Nanobody variants against a DUF6922 domain-containing protein

The target is a DUF6922 domain-containing protein from Bacteroidota. Its site is built mostly from helices, with neighbouring loops, and mixes aromatic, aliphatic, polar and charged side chains.

Target sequence: MHKGSHFIRSINPHLFWDVDISRLDAFRSRRLVIERVFSLGNTDEIRRVLKFYGKEEIIHILTNLNYLDKKTLNFAATLLHVPKEKFKCTIRKQSTPPHWDY

Starting nanobody (VHH): QVQLAESGGGLVQPGGSLRLSCSASGGISQPFEMGWYRQAPGKQRELVASIAIANDKFTNYADSVKGRFTISRDNVEKRVYLEMNNLKPEDTAVYYCNALTDETDYWGQGTQVTVSS

In silico complex, binder last:
């Protein structure tokens, strides 16, 4: 059964303008899918992501990403009832100095 | 320091079974997933199976092992297992435990699995 293939096809492909959507996999690409839907998806897509991955997995993924933009962070914290200080990206706000490419 | 330790490898006849175990010790980086990779001589390391951390029913398998291998996780013991059944000579490789984080992967030292008649 390819439940992951059906799920991926149910998401608006315009959310993934910068990647080849035919290469997306529900498991391997879940960091991208979850982040993108939470930042740019509509209410139905957010519901589908929550149903497919489960709230606990989504919280685990989002809180352990190194980066989330501020709008998405605030939205996720509110929706999922998770304090912002639980998100790894708030701990890293001064951890990437300008000369990292040396 | 996170350290991954594999066990359970060995020599087995075709059609046989082995169970690999991986334990993590040291400080916990919160990985997104844990899993097993394998590398045969002269080949690139390839994914065998992986399992999500918060939803341990959410798994991923290489096509070549589907139906024969099962990955599982013991939440209490913080261990990941790979049950390998109906082993074939092409499964011969060094098997590595892996933990994926947003920064980097952590790897074990590997355990040899040899399937030979």
């Amino acid at each position: 059964m390819h439940k992951g293939s059906h799920f991926i096809r149910s998401i608006n492909p315009h959310l993934f303008w910068d990647v080849d959507i035919s290469r997306l996999d529900a498991f391997r690409s879940r960091r991208l899918v979850i982040e993108r839907v939470f930042s740019l998806g509509n209410t139905d897509e957010i519901r589908r992501v929550l149903k497919f991955y489960g709230k606990e997995e989504i919280i685990h993924i989002l809180t352990n990403l190194n980066y989330l933009d501020k709008k998405t962070l605030n939205f996720a914290a509110t929706l999922l009832h998770v304090p912002k200080e639980k998100f790894k990206c708030t701990i890293r706000k001064q951890s990437t100095p300008p000369h990292w490419d040396y | 320091q996170v350290q991954l330790a594999e066990s359970g490898g060995g020599l087995v006849q075709p059609g046989g079974s082995l169970r690999l175990s991986c334990s993590a010790s040291g400080g916990i980086s919160q990985p997104f997933e844990m899993g097993w990779y394998r590398q045969a001589p002269g080949k690139q390391r390839e994914l065998v199976a992986s399992i999500a951390i918060a939803n341990d029913k959410f798994t991923n398998y290489a096509d070549s092992v589907k139906g024969r291998f099962t990955i599982s996780r013991d939440n209490v013991e913080k261990r990941v297992y790979l049950e390998m059944n109906n082993l074939k000579p092409e499964d011969t490789a060094v098997y590595y435990c892996n933990a994926l984080t947003d920064e980097t992967d952590y790897w074990g030292q590997g355990t040899q699995v040899t399937v030979s008649s």

All structures and binding effects here come from computation rather than measurement. Residues are numbered sequentially along each chain, not by an antibody scheme. Every change is made in the binder, and each variant is compared with the parent sequence, the best design up to that point.

1. Would the F32Y variant bind the target better or worse than the parent sequence? Prediction: Worse. In CDR1, F32 lies against target R31, I61, N64 and L65 and makes a backbone hydrogen bond to R30. The variant cannot be placed reliably, but a hydroxyl may be costly to bury beside the nonpolar I61 and L65. F32 stays.

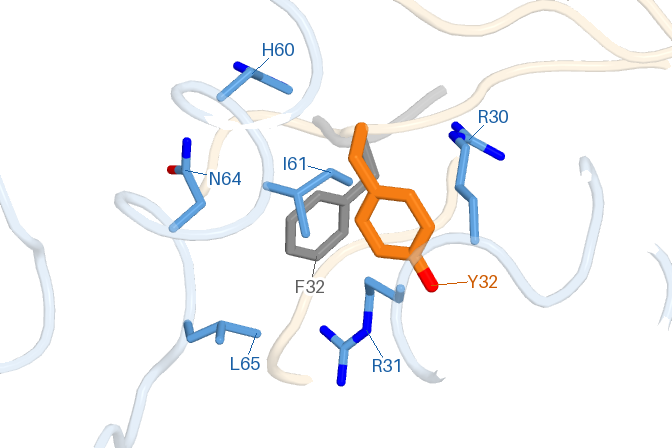
F32Y near target R30, R31, I61, N64 and L65, with the old side chain gray, the new one orange and target residues blue. Here and below, any dashes link polar atoms that lie close in one sampled model; the text counts only contacts that most of the models share.

2. Does I51V make the nanobody bind better? Prediction: No, it binds worse. I51 in CDR2 only grazes target F27, and the valine variant has no dependable model, so contacts do not explain the loss. I51 is kept.

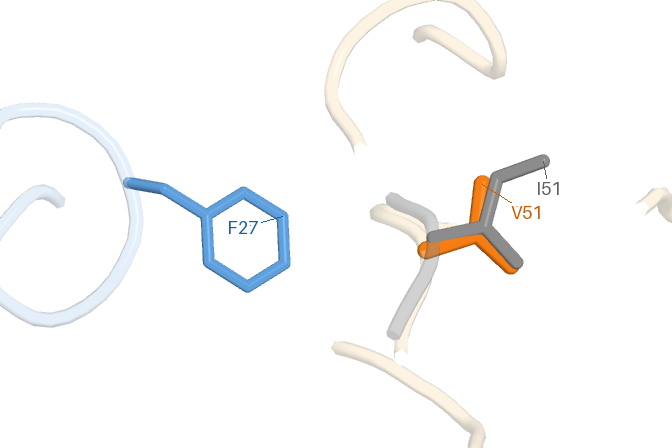
I51V beside target F27.

3. If we swap in F58Y, does the binder hold on any differently? Prediction: Yes, it loses much of its hold. F58 in CDR2 rests against target F27, R30, F52 and Y53. The tyrosine's placement is uncertain, but this largely aromatic patch may offer neither room nor a partner for its hydroxyl. The change is dropped.

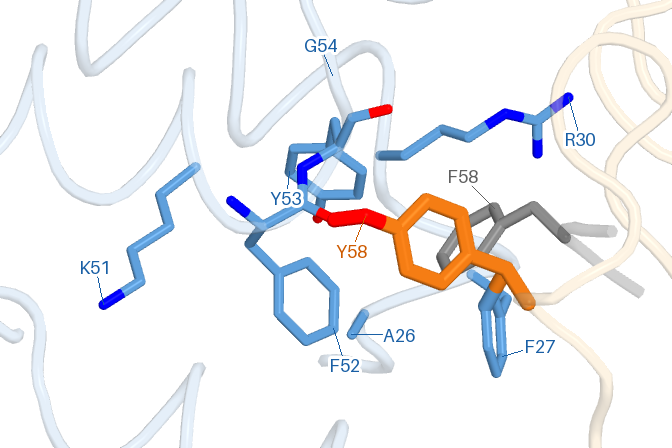
F58Y among target F27, R30, F52 and Y53.

4. Would I51F bind better or worse than the parent sequence? Prediction: Far worse. No trustworthy complex emerges, and the faint contact of I51 with target F27 explains little. Since both a smaller and a larger side chain fare worse, isoleucine may support the shape of CDR2. It stays.

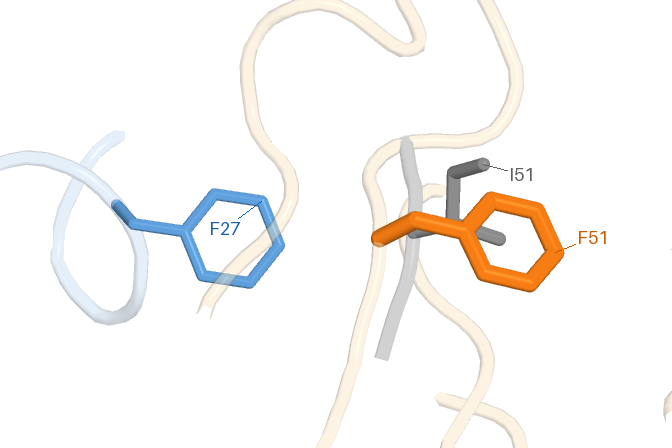
I51F beside target F27.

5. Does D102Y improve binding? Prediction: No, binding falls sharply. D102 in CDR3 forms a salt bridge with target R31, touches L65 and N66, and hydrogen-bonds to the backbone and side chain of N66. The variant has no reliable bound model; a bulky neutral ring probably cannot stand in for the carboxylate. D102 remains.

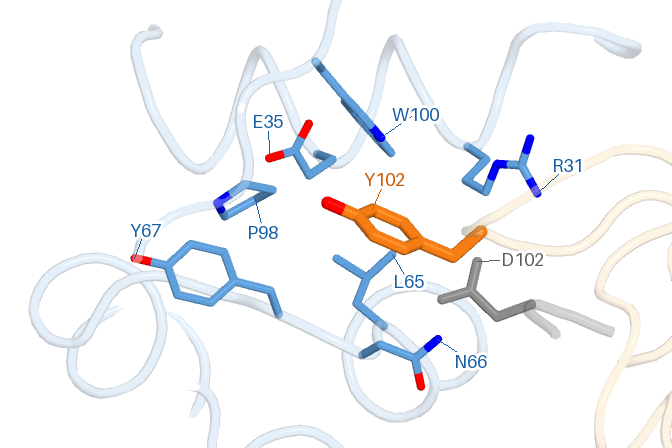
D102Y near target R31, L65, N66 and Y67.

6. With N55Y swapped in, does the binder's hold differ? Prediction: Yes, it is much weaker. N55 in CDR2 hydrogen-bonds to the backbone of target Y53, lies against E57 and makes a backbone hydrogen bond to it. The variant's position is unresolved, but tyrosine is plausibly too large for such a close approach to the target's main chain. N55 stays.

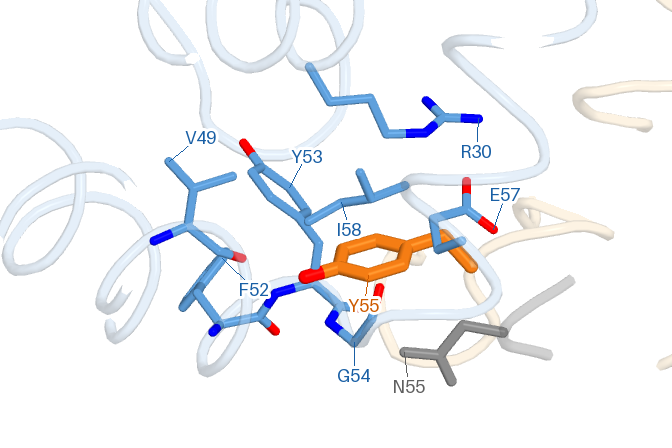
N55Y laid onto the earlier design's pose, near target Y53, G54 and E57.

7. Would I53L bind more or less tightly than the parent sequence? Prediction: Less tightly. I53 in CDR2 leans on target H60, while the leucine variant cannot be positioned with confidence. The two side chains match in size and differ in branching, which suggests that shape matters here. The change is set aside.

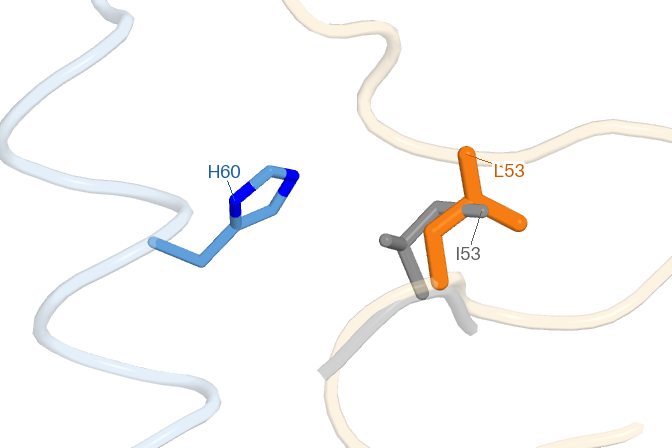
I53L beside target H60.

8. Does S50F strengthen binding? Prediction: No, it weakens it. The small S50 in CDR2 sits against target F27. Phenylalanine could in principle stack with that ring, but no credible complex results, perhaps because the space is too tight. S50 is retained.

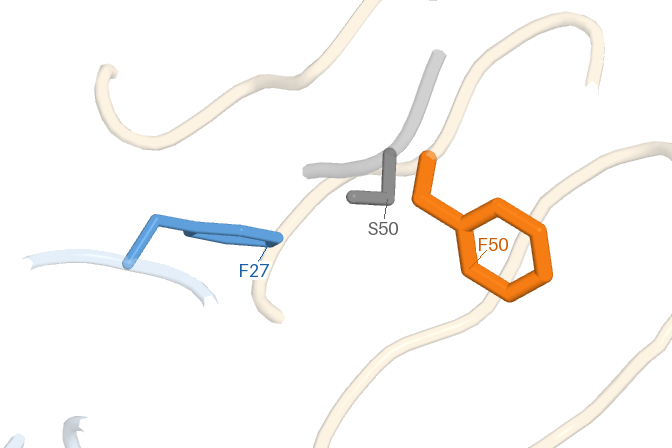
S50F beside target F27.

9. If A54P goes in, does the binder grip any differently? Prediction: Yes, far more weakly. A54 in CDR2 touches target E57 and H60 and makes a backbone hydrogen bond to E57. Proline lacks a backbone NH and restricts the loop, so it may disrupt that bond, though the variant's geometry is uncertain. A54 stays.

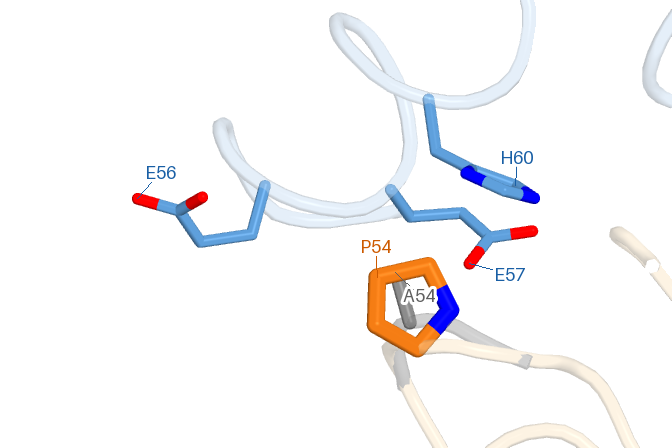
A54P laid onto the earlier design's pose, near target E56, E57 and H60.

10. Would I53W bind better or worse than the parent sequence? Prediction: Better. Tryptophan lies against target H60, as isoleucine does, and binder A52 gains contact with target F27. A broad, flat indole probably covers the histidine ring more fully than either isoleucine or leucine can. I53W joins the parent sequence.

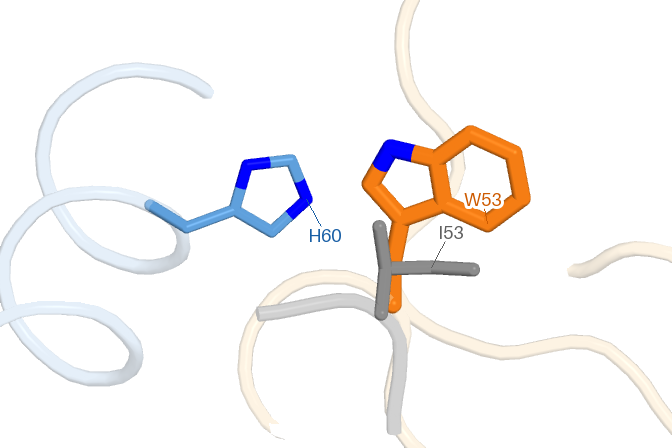
I53W beside target H60.

11. Does Q30S make the nanobody bind better? Prediction: No, binding stays about the same. In the current parent sequence, Q30 in CDR1 rests on target H60, whereas serine only brushes H60 and N64. The glutamine's contact therefore seems to contribute little. Q30 is kept.

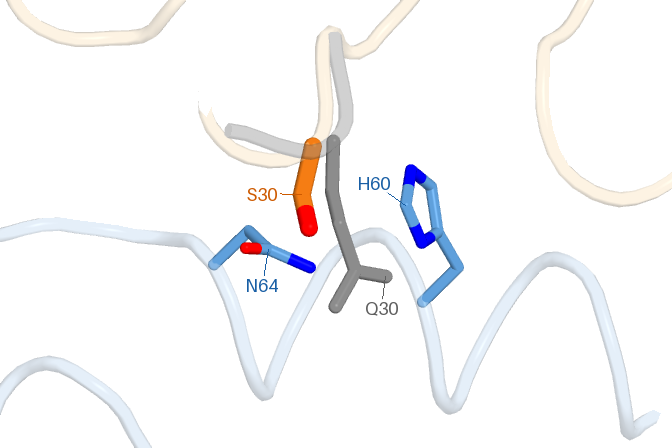
Q30S near target H60 and N64.

12. If we swap in F58L, does the hold differ? Prediction: Yes, it holds on better. F58 here touches target M1, F27, R30, F52 and Y53, and leucine keeps only F27 and Y53. Binder A54 gains contact with target E56, while binder A52 loses its packing against F27. Given the tyrosine result, a compact nonpolar side chain may fit this patch better than a ring, despite touching less of it. F58L is carried forward.

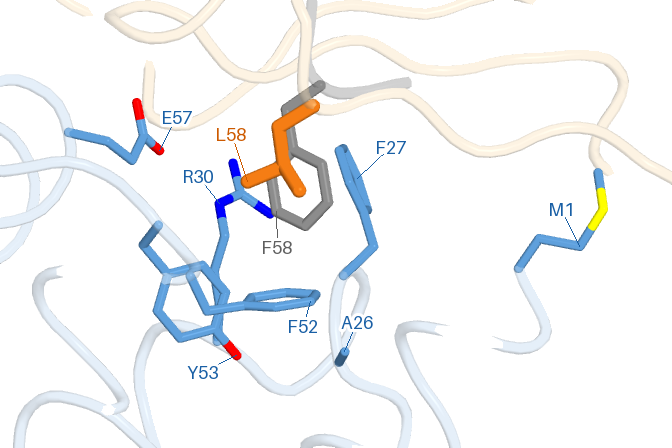
F58L among target M1, F27, R30, F52 and Y53.

13. Would E33K bind better or worse than the parent sequence? Prediction: Much worse. E33 in CDR1 lies against target F27 and forms a salt bridge with R30. The variant has no dependable placement, but lysine would likely turn attraction to the arginine into repulsion. E33 remains.

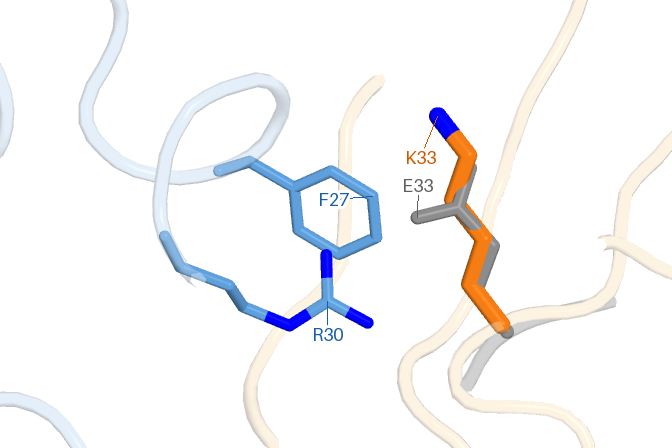
E33K laid onto the earlier design's pose, near target F27 and R30.

14. Does A52D raise affinity? Prediction: No, it drops steeply. A52 in CDR2 makes only glancing contact with target F27, R30 and E57. The aspartate variant cannot be modelled with confidence; its charge may be crowded into a small space near the like-charged E57. A52 stays.

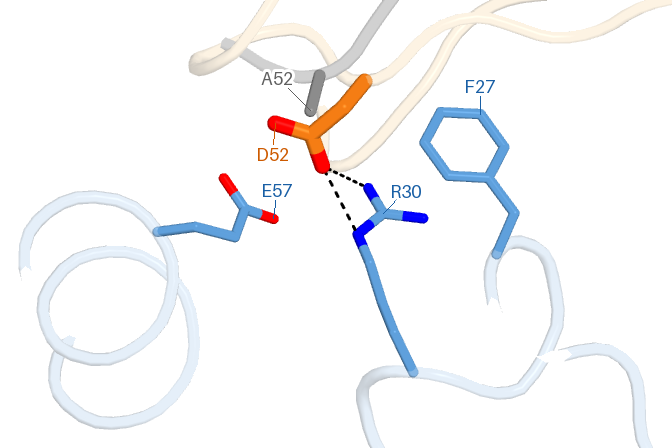
A52D near target F27, R30 and E57.

15. With T101E in place, does the binder hold on any differently? Prediction: Yes, it holds more tightly. T101 in CDR3 just reaches target R31, and glutamate makes no lasting target contact. Binder D102 also stops packing against target N66, and binder E103 loses its salt bridge to target K88. These contacts do not explain the gain, though extra negative charge may suit the region around target R31, K88 and R92. T101E is carried forward.

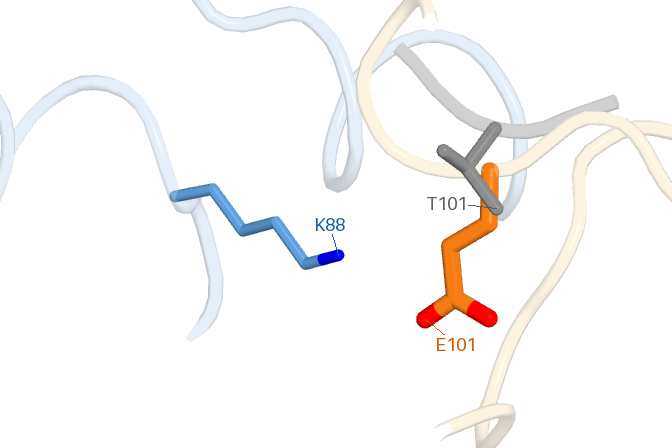
T101E with target K88.

16. Would N55Y, made in this updated parent sequence, bind better or worse? Prediction: Far worse, as before. N55 still hydrogen-bonds to the backbone of target Y53 and to E57, and the variant again yields no reliable complex. The intervening changes apparently make tyrosine no easier to accommodate, and N55 stays.

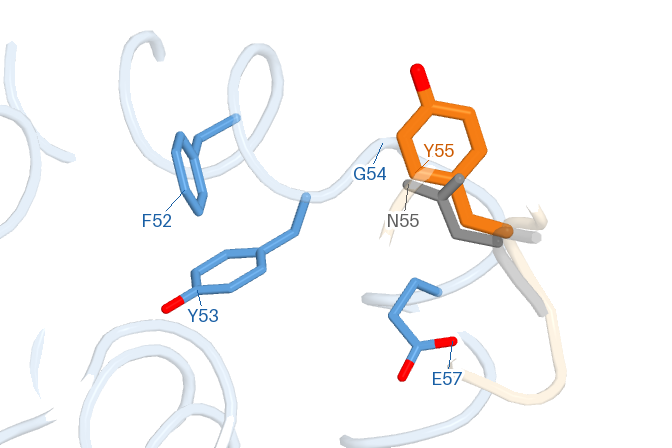
N55Y near target F52, Y53, G54 and E57.

17. Does P31R improve binding? Prediction: No, it binds far worse. Proline and arginine both make a backbone hydrogen bond from this CDR1 position to target H60, so the contacts leave the loss unexplained. Proline's rigidity may help set the loop that presents binder F32 and E33. P31 is kept.

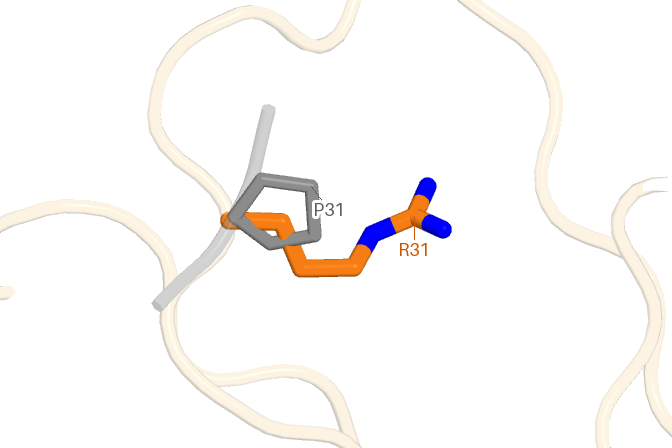
P31R, with no target residue close enough to be drawn.

The best design overall combines I53W, F58L and T101E. It is predicted to bind far better than the start, and its interface is modelled with confidence.

Final sequence: QVQLAESGGGLVQPGGSLRLSCSASGGISQPFEMGWYRQAPGKQRELVASIAWANDKLTNYADSVKGRFTISRDNVEKRVYLEMNNLKPEDTAVYYCNALEDETDYWGQGTQVTVSS

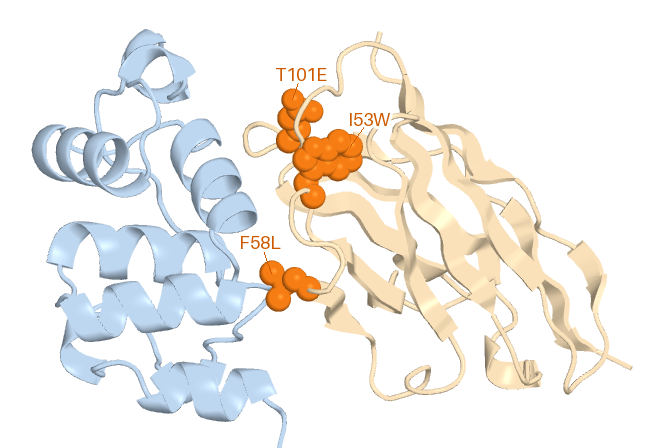
The whole final complex, with the target pale blue, the binder pale orange and side chains that differ from the start as orange spheres.

What does this target want from a binder? In CDR1, the predictions favor proline at 31, phenylalanine at 32 against target R31, I61 and N64, and an acid at 33 to pair with target R30. In CDR2, they favor a broad aromatic at 53 on target H60 and a compact nonpolar residue at 58 against target F27 and Y53. They also favor small side chains at 50, 52 and 54, isoleucine at 51, and asparagine at 55 to reach the backbone of target Y53.

In CDR3, the predictions favor acids from 101 to 103, although the pairings vary. In the final model, binder D102 pairs with target K88 and R92 and binder E103 with target R31, the reverse of the start.

The changes predicted to cost binding, and so to avoid, are hydroxyls on the rings at 32 and 58, bulky aromatics at 50, 51, 55 and 102, positive charge at 31 or 33, aspartate at 52 and proline at 54. Even the conservative I51V and I53L are expected to bind worse.